# Shaping a nanobody against an XRE-family regulator

An arginine stands out on one helix of the target, offering both a positive charge and a long stem for nonpolar contact, near a patch of leucine and valine side chains. The target is a transcriptional regulator with an XRE-family helix-turn-helix domain, from Xanthomonadales, and the binder is a nanobody of 125 residues. Nothing here was measured in an experiment: structures and binding effects alike are computational predictions.

Target sequence: MNQGELRVLASVSARNADDQTLRLCASEEEAIAVSLRLSGCHQTEIAKRMGISGAYLTMLKKGERTLTVKMARRLIEATGWNLVRQYRDLQSALRAAQGRPREMDRISYIASFSEAA

Starting nanobody: QVQLVESGGGSVQAGGSLRLSCAASGSFDSIQLAGWFRQAPGKEREGVAALLPLFDRTYYANSVKGRFTVSLDNAKNTVYLQMNSLKPEDTALYYCAASNKLTLNPLRPEEYDYWGQGTQVTVSA

Modelled complex:
């Protein structure tokens, strides 16, 4: 991309899931699956929009592959729902409120922070 | 508005199986909660099974775990209860219920807005 191009990102028409939907998510994998169902689109179409195979998207749903920050953004853009971002923000706030150290999990939060250090 | 109609009740011998159906009609982009309840004479209505379709998550009373299965057919807007290994203690009037609101307590009847009229299940020894 040339340096002089500005991409005016229109406000993504991504919607926030309501509080009850967010609180019922037991894992990030469940937030991925719920996002797909909320989209009303076939999984193959969502995978196409994300630039991945249907099989890879299935692995993300099962927690067999890590949902990177880049892939989370693609999921939000493809499904139209912010739920995965909302889930990550809620989990970060809950850890901070409980005074717990950050722990290793299947979500890439720790990896992205550790790599910046 | 949601309307619920149960069917599939009847009499069966112990060890038998029945499949209950709950046809849901009305405008439905928003059923968030579906459940089955039962009431035997002289007892309070109790939760049997529930489903949160958005989460593909099911809940069961301990007395029916491993024997009953709740499911949803989105194309038909129909909730099912497959009842296997039936016991005389399962004899009751079975109700289908639904709500447009999610809950953390899906086996509680207070969480449901819409109710069917009930279908009788009788299990003889």

Numbering runs sequentially along each chain, without an antibody scheme. Every replacement is in the binder, and each variant is made from and compared with the parent, meaning the best design so far.

## F55W

Phe55, in CDR2, rests against target Thr21, Leu24, Cys25, Glu30 and Val34. How would binding shift if the binder took on F55W?

Prediction: It would likely weaken greatly. The variant has no reliable placement on the target. Tryptophan is still aromatic, so its larger double ring may simply not fit the space.

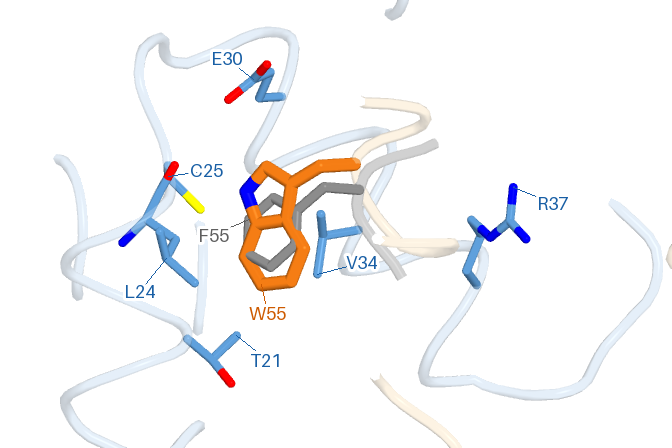
F55W, with the old side chain in gray, the new one in orange, and target Thr21, Leu24, Cys25, Glu30, Val34 and Arg37 in blue. These views use one predicted model apiece and draw its polar contacts as dashes; a bond that most other predictions lack is treated as absent in the text.

## L54I and R57Y

In CDR2, Leu54 contacts target Val34, Arg37 and Leu38, and its backbone hydrogen-bonds to that arginine. Binder Arg57 forms a salt bridge with target Glu30 and a hydrogen bond to the backbone of target Leu24. In which direction, if any, does binding move with L54I and R57Y?

Prediction: Downward, with modelled binding deteriorating sharply and no dependable complex emerging. Tyrosine cannot supply arginine's charge, and isoleucine branches closer to the backbone than leucine. Either change could be responsible.

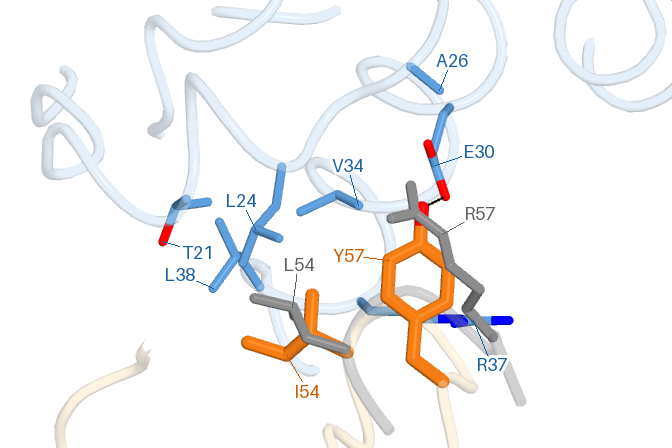
L54I and R57Y near target Leu24, Glu30, Val34, Arg37 and Leu38.

## L54F and F55S

Binder Leu54 lies against target Arg37 and Leu38, binder Phe55 covers the patch around target Leu24, and both reach target Val34. Is the variant with L54F and F55S worth pursuing for binding?

Prediction: No, it is expected to bind far worse, and its position is too uncertain to assign contacts. Serine probably leaves the patch uncovered, and a ring one position earlier does not appear to compensate, though the effects are not separated.

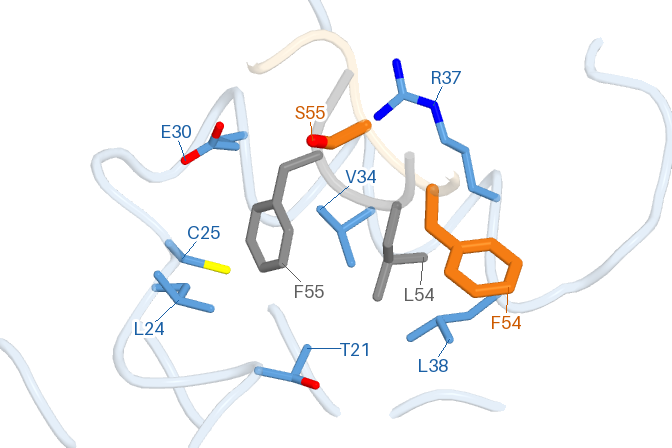
L54F and F55S laid onto the parent's pose, with target Thr21, Leu24, Val34, Arg37 and Leu38.

## D56S and L102Y

Asp56, in CDR2, forms a salt bridge with target Arg37, while Leu102, in CDR3, contacts target Gln20, Thr21 and Leu24. How, do D56S and L102Y change binding?

Prediction: They erode predicted binding. Binder Ser56 makes a hydrogen bond to target Arg37 in place of the salt bridge. Binder Tyr102 contacts target Gln20 and Leu24, adding a backbone hydrogen bond to the glutamine. The nanobody shifts, and its Leu104 comes away from target Leu24. The lost charge pair, the bulkier ring or both may be the cause.

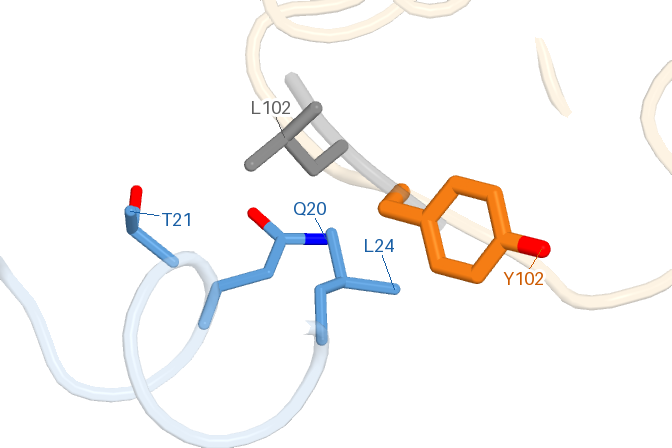
L102Y beside target Gln20, Thr21 and Leu24.

## P53G and L104Y

Pro53, in CDR2, only grazes target Arg37, and Leu104, in CDR3, leans on target Leu24. Do P53G and L104Y strengthen or weaken the complex?

Prediction: They are computed to weaken it. Binder Gly53 and Tyr104 keep the same partners, so the contacts do not explain why. Glycine might loosen the loop, or tyrosine might be too bulky here.

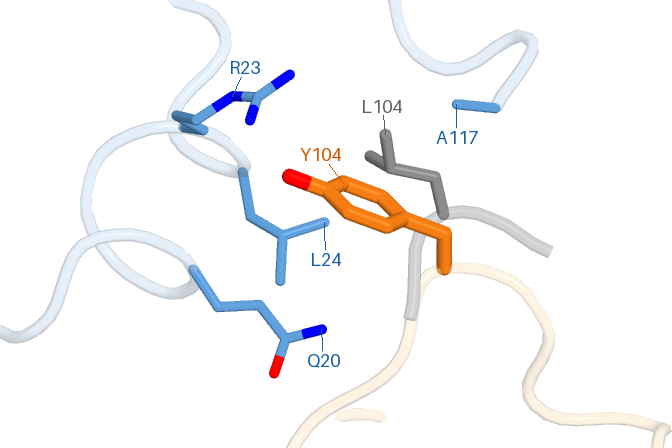
L104Y with target Gln20, Arg23, Leu24 and Ala117.

## F55H

The ring of binder Phe55 spans target Thr21, Leu24, Cys25, Glu30 and Val34. Does F55H favor or disfavor binding?

Prediction: It strongly disfavors modelled binding, leaving no trustworthy bound arrangement. Histidine is flat but smaller and more polar. Together with F55W, this suggests that the patch needs both the size and the nonpolar face of phenylalanine.

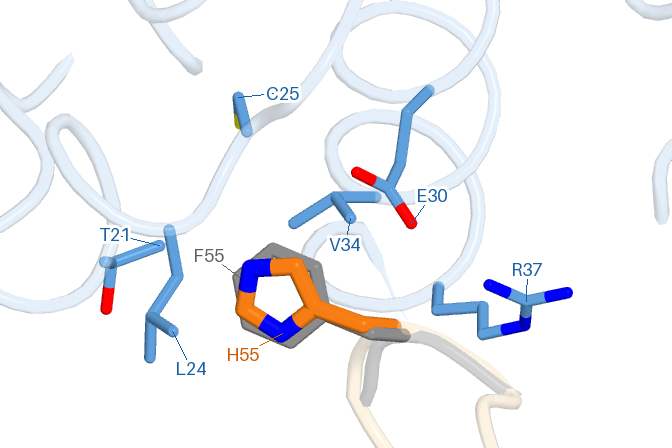
F55H laid onto the parent's pose, with target Thr21, Leu24, Cys25, Glu30 and Val34.

## F55H and T103A

Binder Phe55 sits on the patch around target Leu24, while Thr103, in CDR3, only brushes target Gln20 and Leu24. How would binding shift with F55H and T103A together?

Prediction: It would likely weaken greatly, and the new contacts cannot be established. F55H alone is enough for a large predicted loss, and trimming the threonine brings no evident rescue.

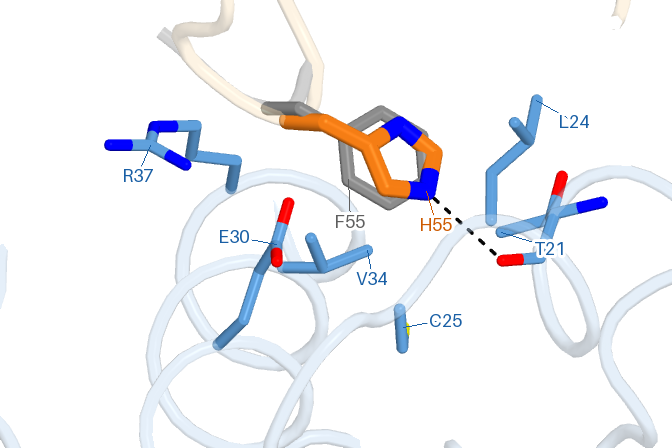
F55H among target Thr21, Leu24, Cys25, Glu30, Val34 and Arg37.

## L104S

Binder Leu104 makes a nonpolar contact with target Leu24. In which direction, if any, does L104S move binding?

Prediction: Upward. Computed binding improves, and this variant becomes the parent. Binder Ser104 only skims target Gln20 and Leu24, and binder Leu52 also loses its close contact with that leucine. Lost contacts do not explain a gain, but a small polar side chain may let the rest of the interface settle more comfortably.

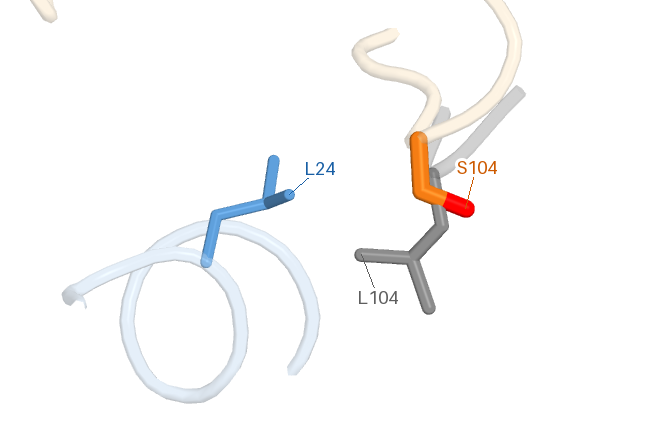
L104S beside target Leu24.

## L52Y and F55H

In CDR2, Leu52 now scarcely reaches target Leu24, while Phe55 still contacts target Thr21, Leu24, Cys25, Glu30 and Val34. Is the variant with L52Y and F55H worth pursuing for binding?

Prediction: No, it is expected to bind far worse, with no well-defined position on the target. The histidine probably suffices to explain this, so little can be learned about the tyrosine.

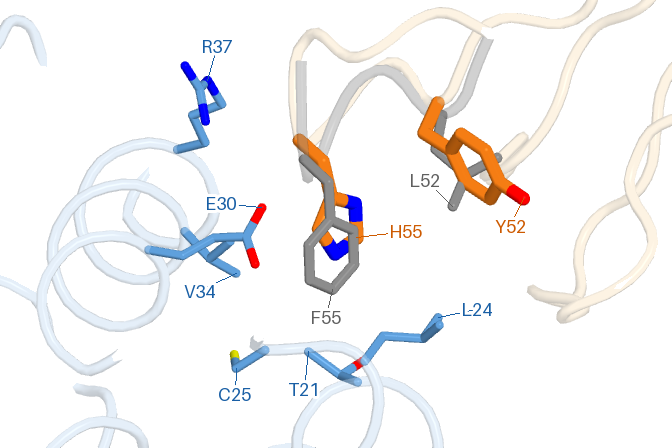
L52Y and F55H laid onto the parent's pose, with target Thr21, Leu24, Cys25, Glu30 and Val34.

## I31K and L102V

Ile31, in CDR1, has no consistent target contact, whereas binder Leu102 meets target Gln20, Thr21 and Leu24. How, briefly, do I31K and L102V change binding?

Prediction: They boost predicted binding, and both pass into the parent. Binder Val102 keeps target Gln20 and Leu24 but not Thr21, binder Leu54 loses target Val34, and binder Lys31 finds no steady partner. The contacts leave the gain unexplained. A compact valine may fit better, or lysine may suit a position away from the interface.

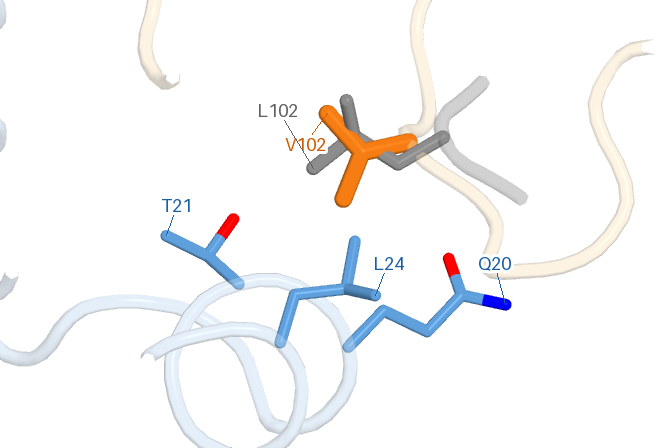
L102V with target Gln20, Thr21 and Leu24.

## V102N and S104L

Binder Val102 rests on target Gln20 and Leu24, and binder Ser104 lightly touches that leucine. Do V102N and S104L strengthen or weaken the complex?

Prediction: They are computed to weaken it. Binder Asn102 hydrogen-bonds to target Thr21 and contacts target Leu24, against which binder Leu104 and Leu52 both settle again. Undoing the favorable L104S plausibly contributes, and asparagine's hydrogen bond may not repay the cost of shedding water.

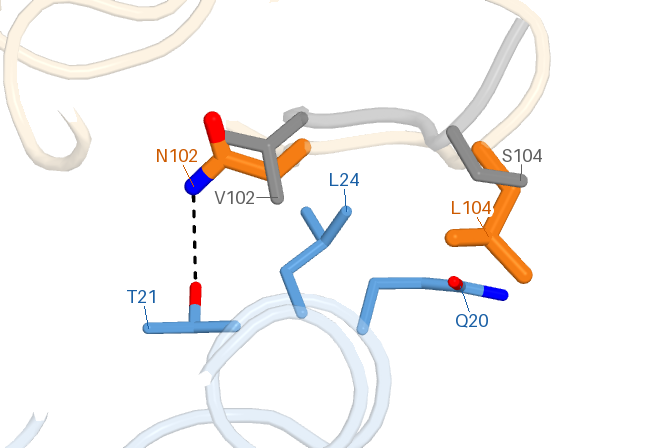
V102N and S104L beside target Gln20, Thr21 and Leu24.

## K101R

Lys101, in CDR3, makes only glancing contact with target Gln20. Does K101R favor or disfavor binding?

Prediction: It does neither. Modelled binding is about the same, and the parent is kept. Binder Arg101 is just as marginal a neighbor of target Gln20, so exchanging one long positive side chain for another probably matters little.

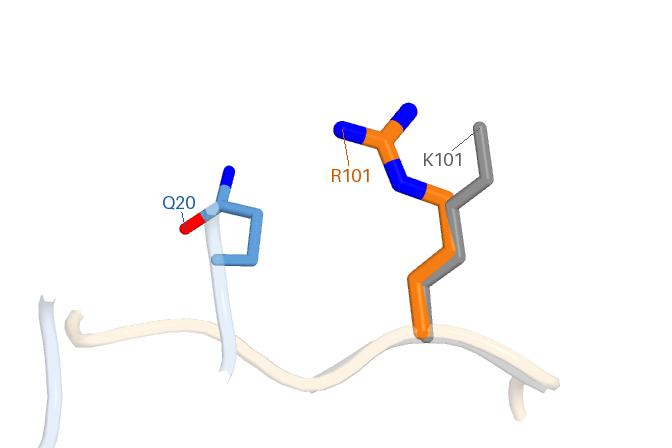
K101R near target Gln20.

## L54E and S104F

Binder Leu54 lies against target Arg37 and Leu38, with its backbone hydrogen bond to the arginine, while binder Ser104 grazes target Leu24. How would binding shift with L54E and S104F?

Prediction: It would likely weaken greatly, and no credible bound arrangement appears. Glutamate could in principle pair with target Arg37, but it would also bring a charge up to nonpolar target Leu38. Phenylalanine meanwhile restores bulk at binder position 104. Either could do the damage.

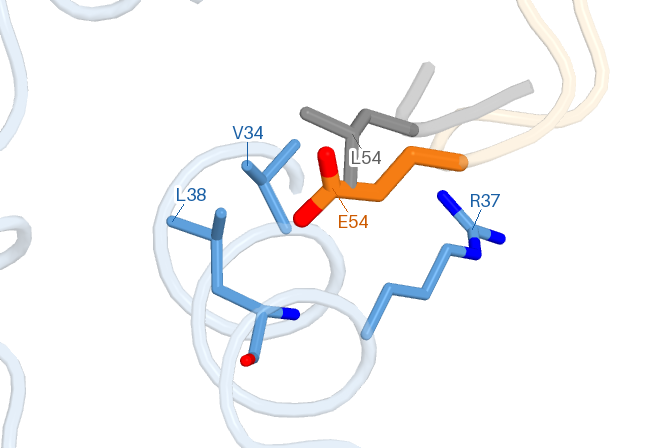
L54E laid onto the parent's pose, with target Val34, Arg37 and Leu38.

## S30F and N105R

Neither Ser30 in CDR1 nor Asn105 in CDR3 holds a lasting contact with the target. In which direction, if any, do S30F and N105R move binding?

Prediction: Upward. Computed binding improves, and the variant becomes the parent. Neither new side chain engages the target consistently, so the contacts offer no explanation. An indirect effect on loop shape is possible, but it cannot be assigned to either replacement.

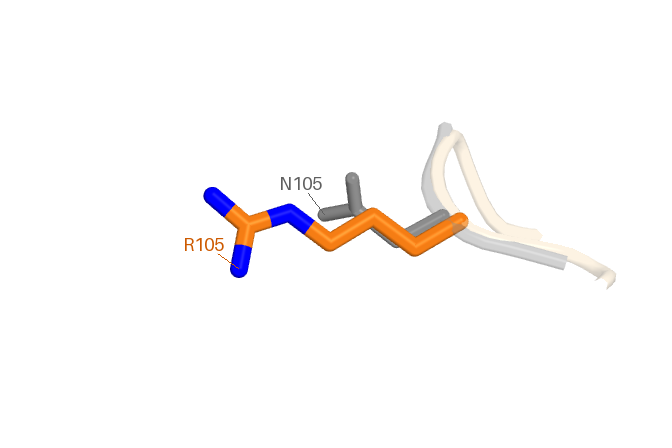
N105R, with no target residue close enough to be drawn.

## N100T and E110S

Asn100 and Glu110, both in CDR3, lack steady target partners. Is the variant with N100T and E110S worth pursuing for binding?

Prediction: Not for binding, which is expected to stay about the same, so the parent stands. Threonine and serine also find no regular partners, which may be why they are tolerated.

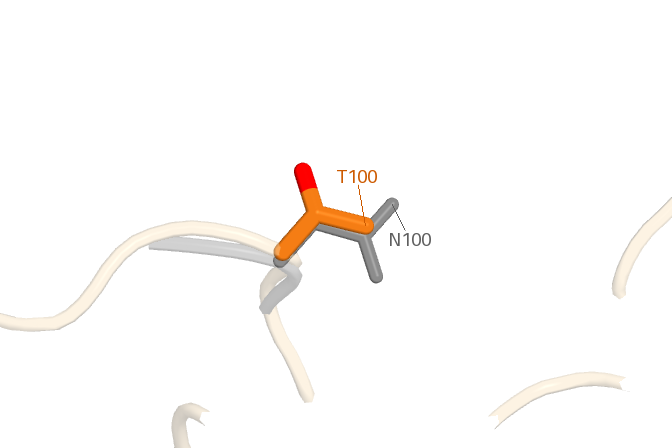
N100T, with no target residue near enough to show.

## D29N

Asp29, in CDR1, makes no sustained contact with the target. How, does D29N change binding?

Prediction: It leaves predicted binding essentially as is, and is not carried forward. Asparagine removes a charge while keeping a similar shape, and it gains no steady contact, suggesting that this charge matters little to the interface.

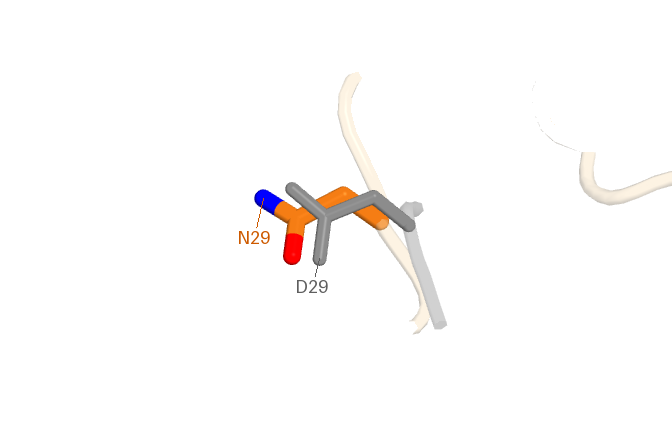
D29N, with no target residue within drawing range.

## The resulting design

The best design overall is the variant that adds S30F and N105R to the earlier L104S, I31K and L102V. It is predicted to bind far better than the starting nanobody, and its interface is modelled with confidence.

Final sequence: QVQLVESGGGSVQAGGSLRLSCAASGSFDFKQLAGWFRQAPGKEREGVAALLPLFDRTYYANSVKGRFTVSLDNAKNTVYLQMNSLKPEDTALYYCAASNKVTSRPLRPEEYDYWGQGTQVTVSA

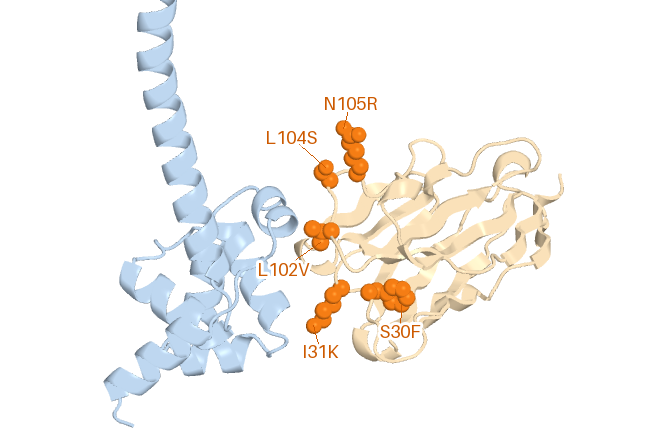
The whole final complex, with the target in pale blue, the binder in pale orange and side chains that differ from the start as orange spheres.

## What this target wants from a binder

The predictions favor an interface built on CDR2. Binder Phe55 lays a nonpolar ring across target Thr21, Leu24, Cys25, Glu30 and Val34. Binder Leu54 supplies an aliphatic side chain for target Arg37 and Leu38, plus a backbone hydrogen bond to the arginine. Binder Arg57 provides a long positive side chain that pairs with target Glu30 and hydrogen-bonds to the backbone of target Leu24. The starting salt bridge from binder Asp56 is not among the final contacts.

In CDR3, the predictions favor a small polar residue at position 104 and, more tentatively, a compact nonpolar one at 102, where valine contacts target Gln20, Leu24 and, in the final complex, Thr21. Binder Phe30, Lys31 and Arg105 accompany predicted gains, but their individual roles are unknown.

The clearest things to avoid are a larger or more polar ring at binder position 55 and bulk at 104. Replacing binder Leu54 or Arg57 also looks unfavorable, although that evidence comes only from paired replacements. Extra contact with target Leu24 does not by itself mean better predicted binding.